An aspartate sat in the middle of this site, on a helix that offered acidic side chains along one edge and nonpolar ones along the other. The target was a RelE/ParE family toxin from a Desulfovibrionaceae type II toxin-antitoxin system, and the binder was a 125-residue nanobody. All structures and binding effects here were computed, not measured.

Target sequence: MSSVIEWSLPALDDLAEIAMWLRQEDAGLAEGMVRRIFASAELLSPYPLAGRVGRVAGTRELVVRRSPYLLVYLVEEARVVVVRVLHERKDWPGPDNSDAP

Starting nanobody: EVQLLESGGGEVQPGGSLRLSCAASGFTISETWMSWYRQAPGKQREWVSTITTSGSALYAESVKGRFTISRDNAKNTLYLQMSSLRAEDTAVYYCAKPKKVTIEMILGLPVDDYWGQGTLVTVKP

Predicted structure:
């Protein structure tokens, strides 16, 4: 039994910004990183609990291998919702939880 | 129902500028990604630019630095400011809303869209 992987608009916005930033250096690097991040999220389909318990209550976090990024996601009945794609050193959520899902 | 109405096209000299508008109804443009495409005579439709919900902009290499995508959320209207226009920019320009925002849009792959009727931009030789 596998969970459906859904991407929130904020997570897709994050991914677009990552792609934009990497394209300044190399378009092939940007494409490769986007595909790696997407592939890591697909691992959550059969293994929704693979990430660690997240810093925000109710979320989980999956480190994207060989990258500085992690996925923040929610596990729901029959689906996983990726809510953010963050750089590992990003201060998230903000000091007053304004960025929280 | 989703409706997209482009305007602002016209004839312009090389090096000139135009601003295209796309009036949207049936949805809120700030709640989705929005795109511009163009189609020159006898050619396939090509992606020009996309604005994300956060307001980040993506551009085709051929227009980067010359075109600016923006929107006015209060008017529910998408814009494309075109400058330094060249003969190869001659095309019908279309406003588009994806039926679903997907990762394929970031990779530049085809997605299923709602389309407007288009507005013609002609850059004189």
């Amino acid at each position: 039994m596998s969970s459906v992987i859904e991407w929130s608009l904020p997570a897709l916005d994050d991914l677009a910004e990552i792609a934009m930033w990497l394209r300044q250096e190399d378009a092939g690097l940007a494409e490769g990183m986007v595909r790696r991040i997407f592939a890591s999220a697909e691992l959550l389909s059969p293994y929704p609990l693979a990430g660690r318990v997240g810093r925000v209550a109710g979320t989980r976090e999956l480190v994207v291998r060989r990258s500085p990024y992690l996925l923040v996601y929610l596990v729901e009945e029959a689906r996983v919702v990726v809510v953010r794609v963050l750089h590992e050193r990003k201060d998230w959520p903000g000091p007053d939880n304004s960025d929280a899902p | 129902e989703v409706q997209l109405l482009e305007s602002g096209g016209g004839e312009v000299q090389p090096g000139g500028s135009l601003r295209l508008s796309c009036a949207a109804s049936g949805f809120t443009i700030s709640e989705t990604w929005m795109s511009w495409y163009r189609q020159a005579p006898g050619k396939q439709r090509e992606w020009v630019s996309t604005i994300t919900t956060s307001g980040s902009a993506l551009y085709a290499e051929s227009v980067k630095g010359r075109f600016t995508i923006s929107r006015d959320n209060a008017k529910n209207t998408l814009y494309l400011q075109m400058s330094s226009l060249r003969a190869e920019d001659t095309a019908v320009y279309y406003c588009a809303k994806p039926k679903k925002v997907t990762i394929e849009m970031i990779l530049g792959l085809p997605v299923d869209d709602y389309w407007g009727q288009g507005t013609l931009v002609t850059v004189k030789p």

Numbering is sequential along each chain, not an antibody scheme. That aspartate, target Asp13, initially hydrogen-bonded to binder Trp33 in CDR1 and to Thr53 and Ser54 in CDR2, while CDR3 covered target Leu12, Leu15, Val34 and Phe38. Each mutant was built on the best design so far, called the template.

## Mutant 1: S54R

Binder Ser54 lay against target Asp13 and made a backbone hydrogen bond to it. According to the prediction, S54R made the nanobody better at holding the target, and it joined the template.

The arginine formed salt bridges with target Asp13, Asp14 and Glu17 and hydrogen-bonded to the Pro10 backbone. Matching this acidic cluster apparently outweighed the nearby positive charge of target Arg84 and the loss of binder Thr53's hydrogen bond.

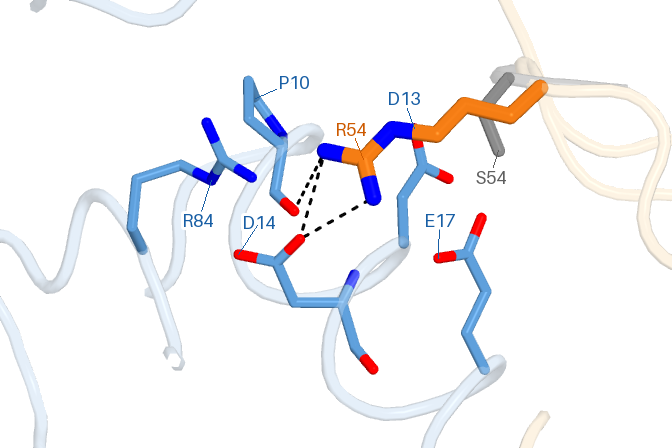
S54R, with the old side chain gray, the new one orange, and target Pro10, Asp13, Asp14, Glu17 and Arg84 blue. In every panel, a dashed line is a polar contact in that particular model; the text follows the consensus of the predictions, so the two can differ.

## Mutant 2: R54Y/I106F

Binder Arg54 held the acidic cluster, while Ile106 in CDR3 touched target Leu15, Ala16 and Val34 and made a backbone hydrogen bond to Arg23. The R54Y/I106F mutant was predicted to bind far less tightly than the template and was dropped.

No reliable pose emerged. Lost salt bridges and a ring crowding the helices were plausible causes, but could not be separated.

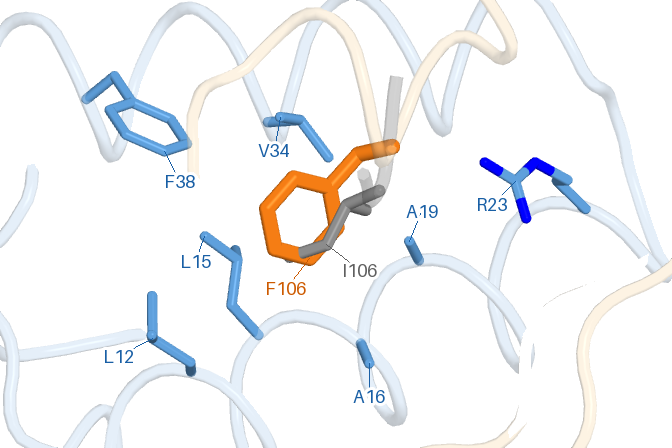
I106F among target Leu15, Ala16, Arg23 and Val34.

## Mutant 3: S56E

Ser56 in CDR2 hydrogen-bonded to target Glu17 and rested on Met20. When S56E was introduced, predicted binding was essentially unchanged, so the template kept serine.

The glutamate still touched Met20 but traded the hydrogen bond for a like charge near Glu17. The contacts did not explain why this was tolerated.

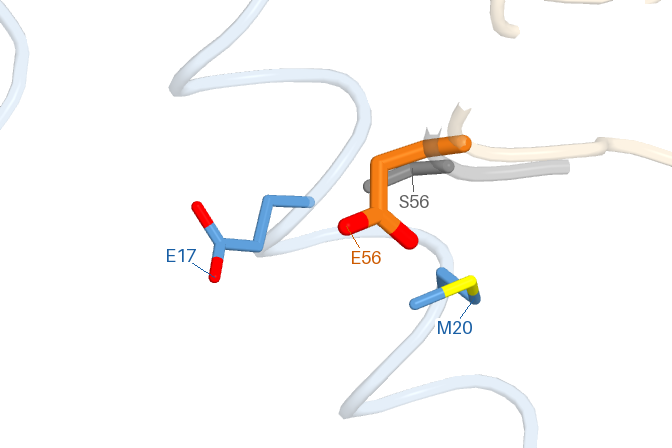
S56E beside target Glu17 and Met20.

## Mutant 4: R54Y/L58F

These CDR2 swaps replaced the salt-bridging Arg54 and also Leu58, which only grazed target Ala16, Met20 and Arg23. Against the template, the pair was predicted to give a poorer binder, and neither was kept.

Tyr54 contacted target Asp13 and Glu17 and hydrogen-bonded to Asp14, while Phe58 settled onto Ala16 and Met20. Neutral contacts probably could not replace the salt bridges, although Phe58 may have contributed to the loss.

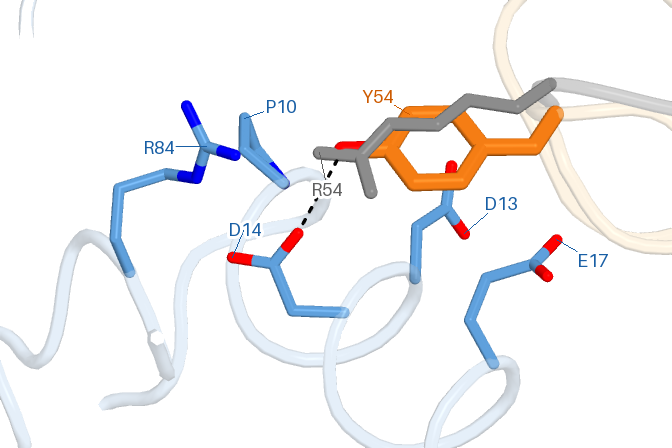
R54Y with target Pro10, Asp13, Asp14, Glu17 and Arg84.

## Mutant 5: T52K

Thr52 in CDR2 made only glancing contact with target Asp13 and Ala16. In the prediction, T52K made the nanobody far worse at holding the target, and threonine stayed.

The complex could not be modelled with confidence. Lysine might seem suited to an acidic neighborhood, but perhaps this position had no room for a long side chain.

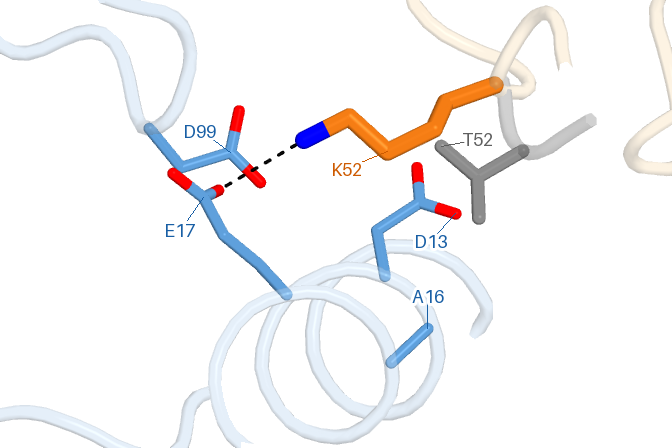
T52K near target Asp13, Ala16, Glu17 and Asp99.

## Mutant 6: R54F

This time binder Arg54, the partner of target Asp13, Asp14 and Glu17, was replaced alone. The R54F mutant was computed to bind less tightly than the template, which kept arginine.

Phenylalanine leaned on target Pro10 and Asp13, and both it and binder Thr53 made backbone hydrogen bonds to Asp13. The salt bridges were gone, suggesting that arginine's value lay in its charge more than its size.

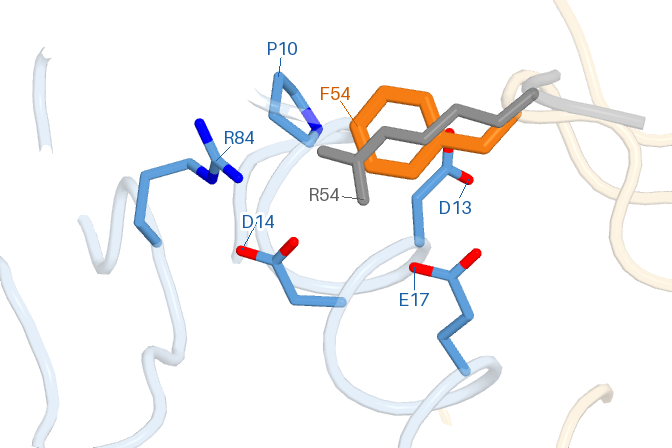
R54F facing target Pro10, Asp13, Asp14 and Glu17.

## Mutant 7: L58F/P110G

Binder Leu58 skimmed target Ala16, Met20 and Arg23, while Pro110 in CDR3 had no lasting target contact. Introducing L58F/P110G weakened predicted binding, and both swaps were discarded.

Phe58 again covered Ala16 and Met20, and Gly110 found no steady partner. Binder Arg54 lost its salt bridge to target Asp13, although hydrogen bonds to that aspartate appeared. The ring may have shifted CDR2, or glycine may have loosened CDR3.

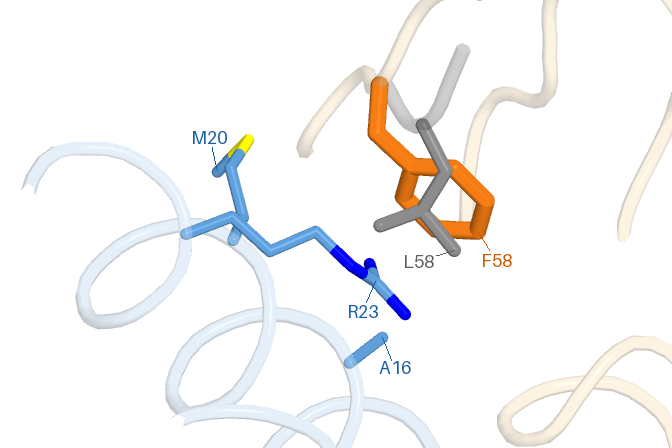
L58F next to target Ala16, Met20 and Arg23.

## Mutant 8: L107F/D113F

In CDR3, Leu107 rested on target Val34, and Asp113 had no consistent contact with the toxin. Against the template, L107F/D113F was predicted to give a better binder, and both swaps were carried forward.

Phe107 spread across target Glu31, Val34 and Arg35, whereas Phe113 stayed out of the interface. A broad ring can cover both a valine and the nonpolar stems of charged residues, making Phe107 the likelier contributor, though neither swap was tested alone.

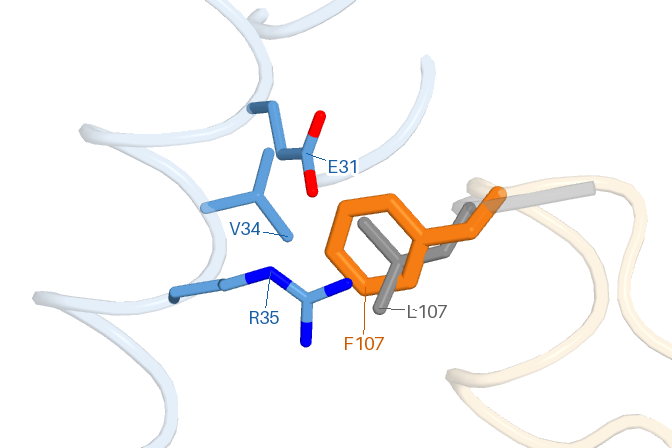
L107F against target Glu31, Val34 and Arg35.

## Mutant 9: K100D/F107L

Lys100 in CDR3 formed a salt bridge with target Glu6, and binder Phe107 covered target Glu31, Val34 and Arg35. According to the prediction, K100D/F107L loosened the nanobody's hold, so the template stood.

Asp100 had no stable partner, and Leu107 touched target Phe38 instead of the ring's patch. Binder Arg54 also lost its bridge to Asp13. Either swap could have been responsible.

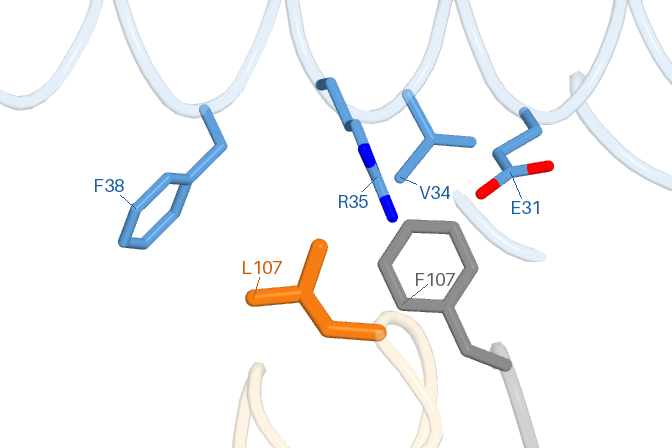
F107L with target Glu31, Val34, Arg35 and Phe38.

## Mutant 10: V101I/F107I

Val101 in CDR3 nestled against target Leu9 and Leu12, while binder Phe107 lay over the Val34 patch. This mutant was predicted to bind far less tightly than the template and was set aside.

Ile101 kept only Leu12, and Ile107 reached target Glu31 and Val34 but not Arg35. The bridge from binder Arg54 to Asp13 disappeared again. Branched isoleucine may have been a poor substitute for a flat ring, though this pair alone could not establish that.

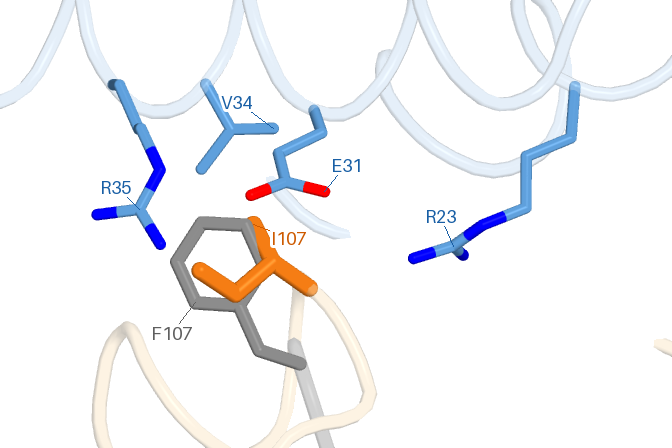
F107I near target Arg23, Glu31, Val34 and Arg35.

## Mutant 11: E31K

The nanobody's own Glu31, in CDR1, just brushed target Leu9. With E31K introduced, computed binding stayed about the same, and the swap was not kept.

Lysine brushed Leu9 just as lightly. The charge reversal probably mattered little because neither side chain had a charged partner on the target.

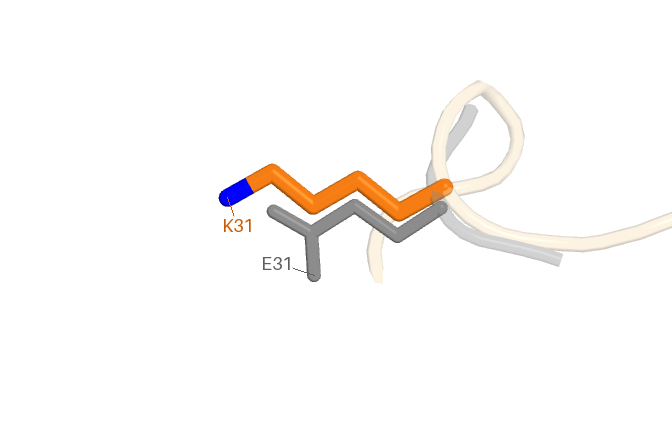
E31K on the binder, with no target residue close enough to draw.

## Mutant 12: K100E/F107L

These swaps again replaced binder Lys100, paired with target Glu6, and Phe107, seated on the Val34 patch. Against the template, the result was predicted to be a poorer binder and was dropped.

Glu100 made no steady contact, and Leu107 kept target Val34 and Arg35 but missed Glu31. Reduced packing or the broken salt bridge could have accounted for the loss.

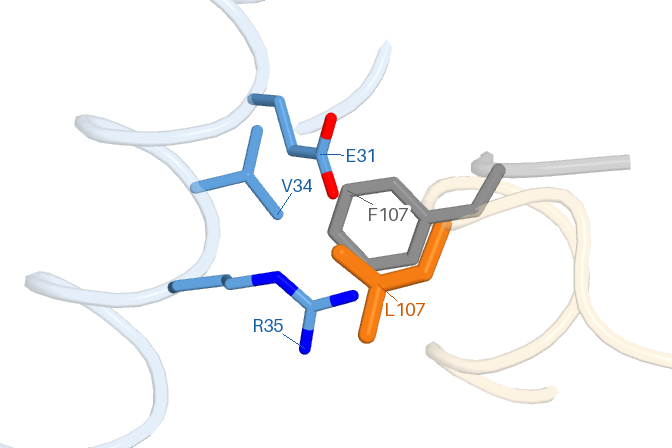
F107L beside target Glu31, Val34 and Arg35.

## Mutant 13: K100D/V101I

Binder Lys100 bridged to target Glu6, and Val101 touched target Leu9 and Leu12. By the prediction, K100D/V101I made the nanobody no better or worse at holding the target, leaving the template unchanged.

The Glu6 bridge vanished and Ile101 touched only Leu12, at little apparent cost. Since these swaps were tolerated together with Phe107 present, losing that ring became the likeliest explanation for mutants 9, 10 and 12.

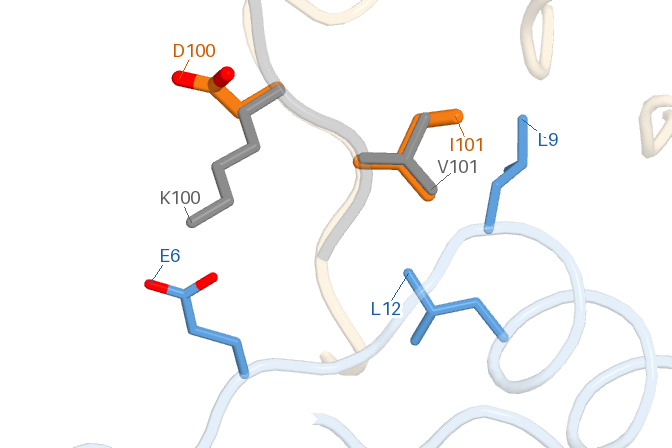
K100D/V101I with target Glu6, Leu9 and Leu12.

## Mutant 14: I103K

Ile103 in CDR3 sat against the nonpolar target residues Leu15, Val34 and Phe38. The I103K mutant was predicted to bind more tightly than the template and replaced it.

Lys103 retained only Phe38, but binder Phe107 now reached Phe38 too, and framework Lys64 hydrogen-bonded to the backbone of target Arg23. The local contacts alone did not explain the gain, so a small resettling of the nanobody may have been involved.

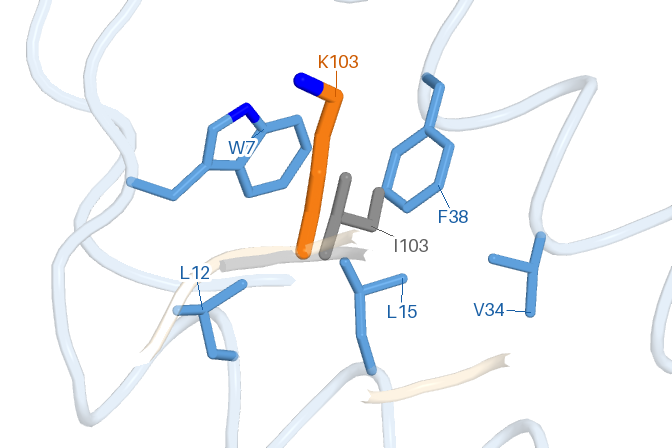
I103K among target Trp7, Leu12, Leu15, Val34 and Phe38.

## Mutant 15: T52H/T53Y

In CDR2, Thr52 lightly touched target Asp13 and Ala16, and Thr53 grazed Leu9 and Asp13. When T52H/T53Y was introduced, predicted binding was greatly weakened, and both threonines stayed.

His52 pressed against Asp13 and Ala16, while Tyr53 met target Leu9 and Pro10 and made a backbone hydrogen bond to Asp13. However, binder Arg54 lost its Asp13 salt bridge, Trp33 lost Leu9, and Ser56 lost Met20. The added bulk probably displaced more useful contacts.

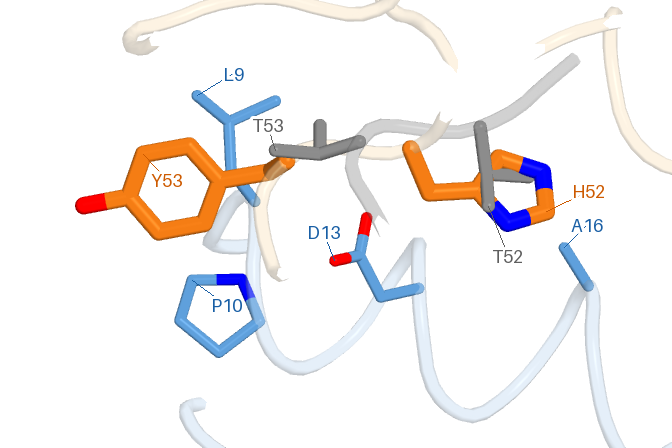
T52H/T53Y beside target Leu9, Pro10, Asp13 and Ala16.

## Mutant 16: K103P

Binder Lys103 lay against target Phe38. Relative to the template, K103P was predicted to leave a poorer binder, so lysine remained.

Proline touched target Trp7, Leu12 and Phe38, but binder Lys64 lost its bond to Arg23 and Trp33 came off Leu9. Proline's restricted backbone may have reshaped CDR3 and disturbed the wider fit.

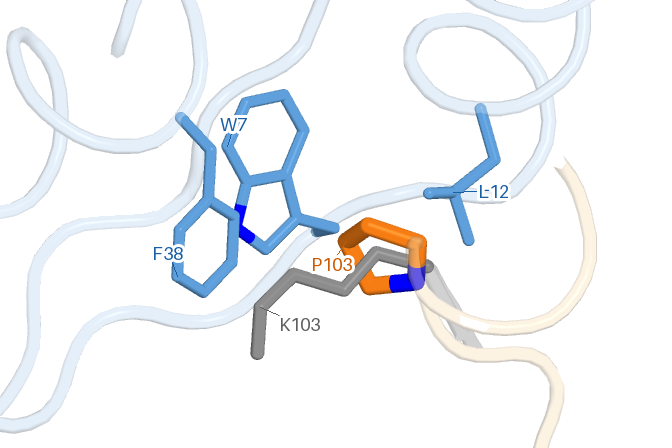
K103P with target Trp7, Leu12 and Phe38.

## What the predictions favored

The best design was mutant 14, carrying S54R/I103K/L107F/D113F. It was predicted to bind far better than the starting nanobody, with a confidently modelled interface.

Final sequence: EVQLLESGGGEVQPGGSLRLSCAASGFTISETWMSWYRQAPGKQREWVSTITTRGSALYAESVKGRFTISRDNAKNTLYLQMSSLRAEDTAVYYCAKPKKVTKEMIFGLPVDFYWGQGTLVTVKP

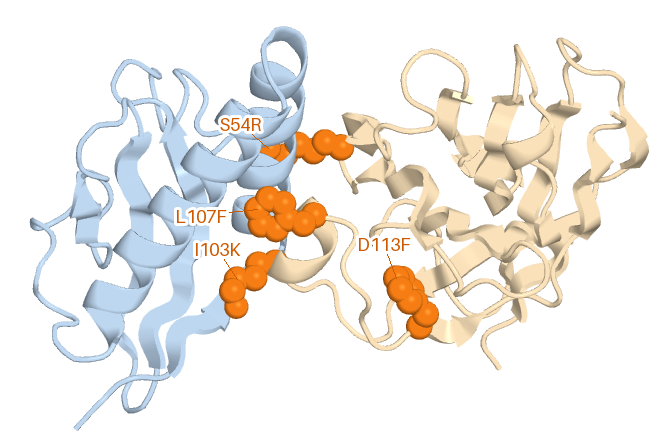
The final complex, with the target pale blue, the binder pale orange, and side chains that differ from the start as orange spheres.

The predictions favored arginine at binder position 54, facing target Asp13, Asp14 and Glu17, and phenylalanine at 107, spanning target Glu31, Val34, Arg35 and Phe38. At 103, flexible lysine did better than isoleucine or proline despite touching less of the target. Between these positions, binder Trp33, Val101 and Ile106 supplied nonpolar cover for target Leu9, Leu12, Leu15, Ala16 and Val34, although Trp33 was never varied.

Charge changes at binder positions 31, 56 and 100 could be tolerated but brought no predicted gain. The predictions argued against aromatics at 54, leucine or isoleucine at 107, and large side chains at 52. Designs with added bulk at 53, 58 or 106 also fared worse, though those swaps came only in pairs. Overall, the favored binder put positive charge on the acidic cluster and a flat ring on the Val34 patch, with compact residues around Arg54.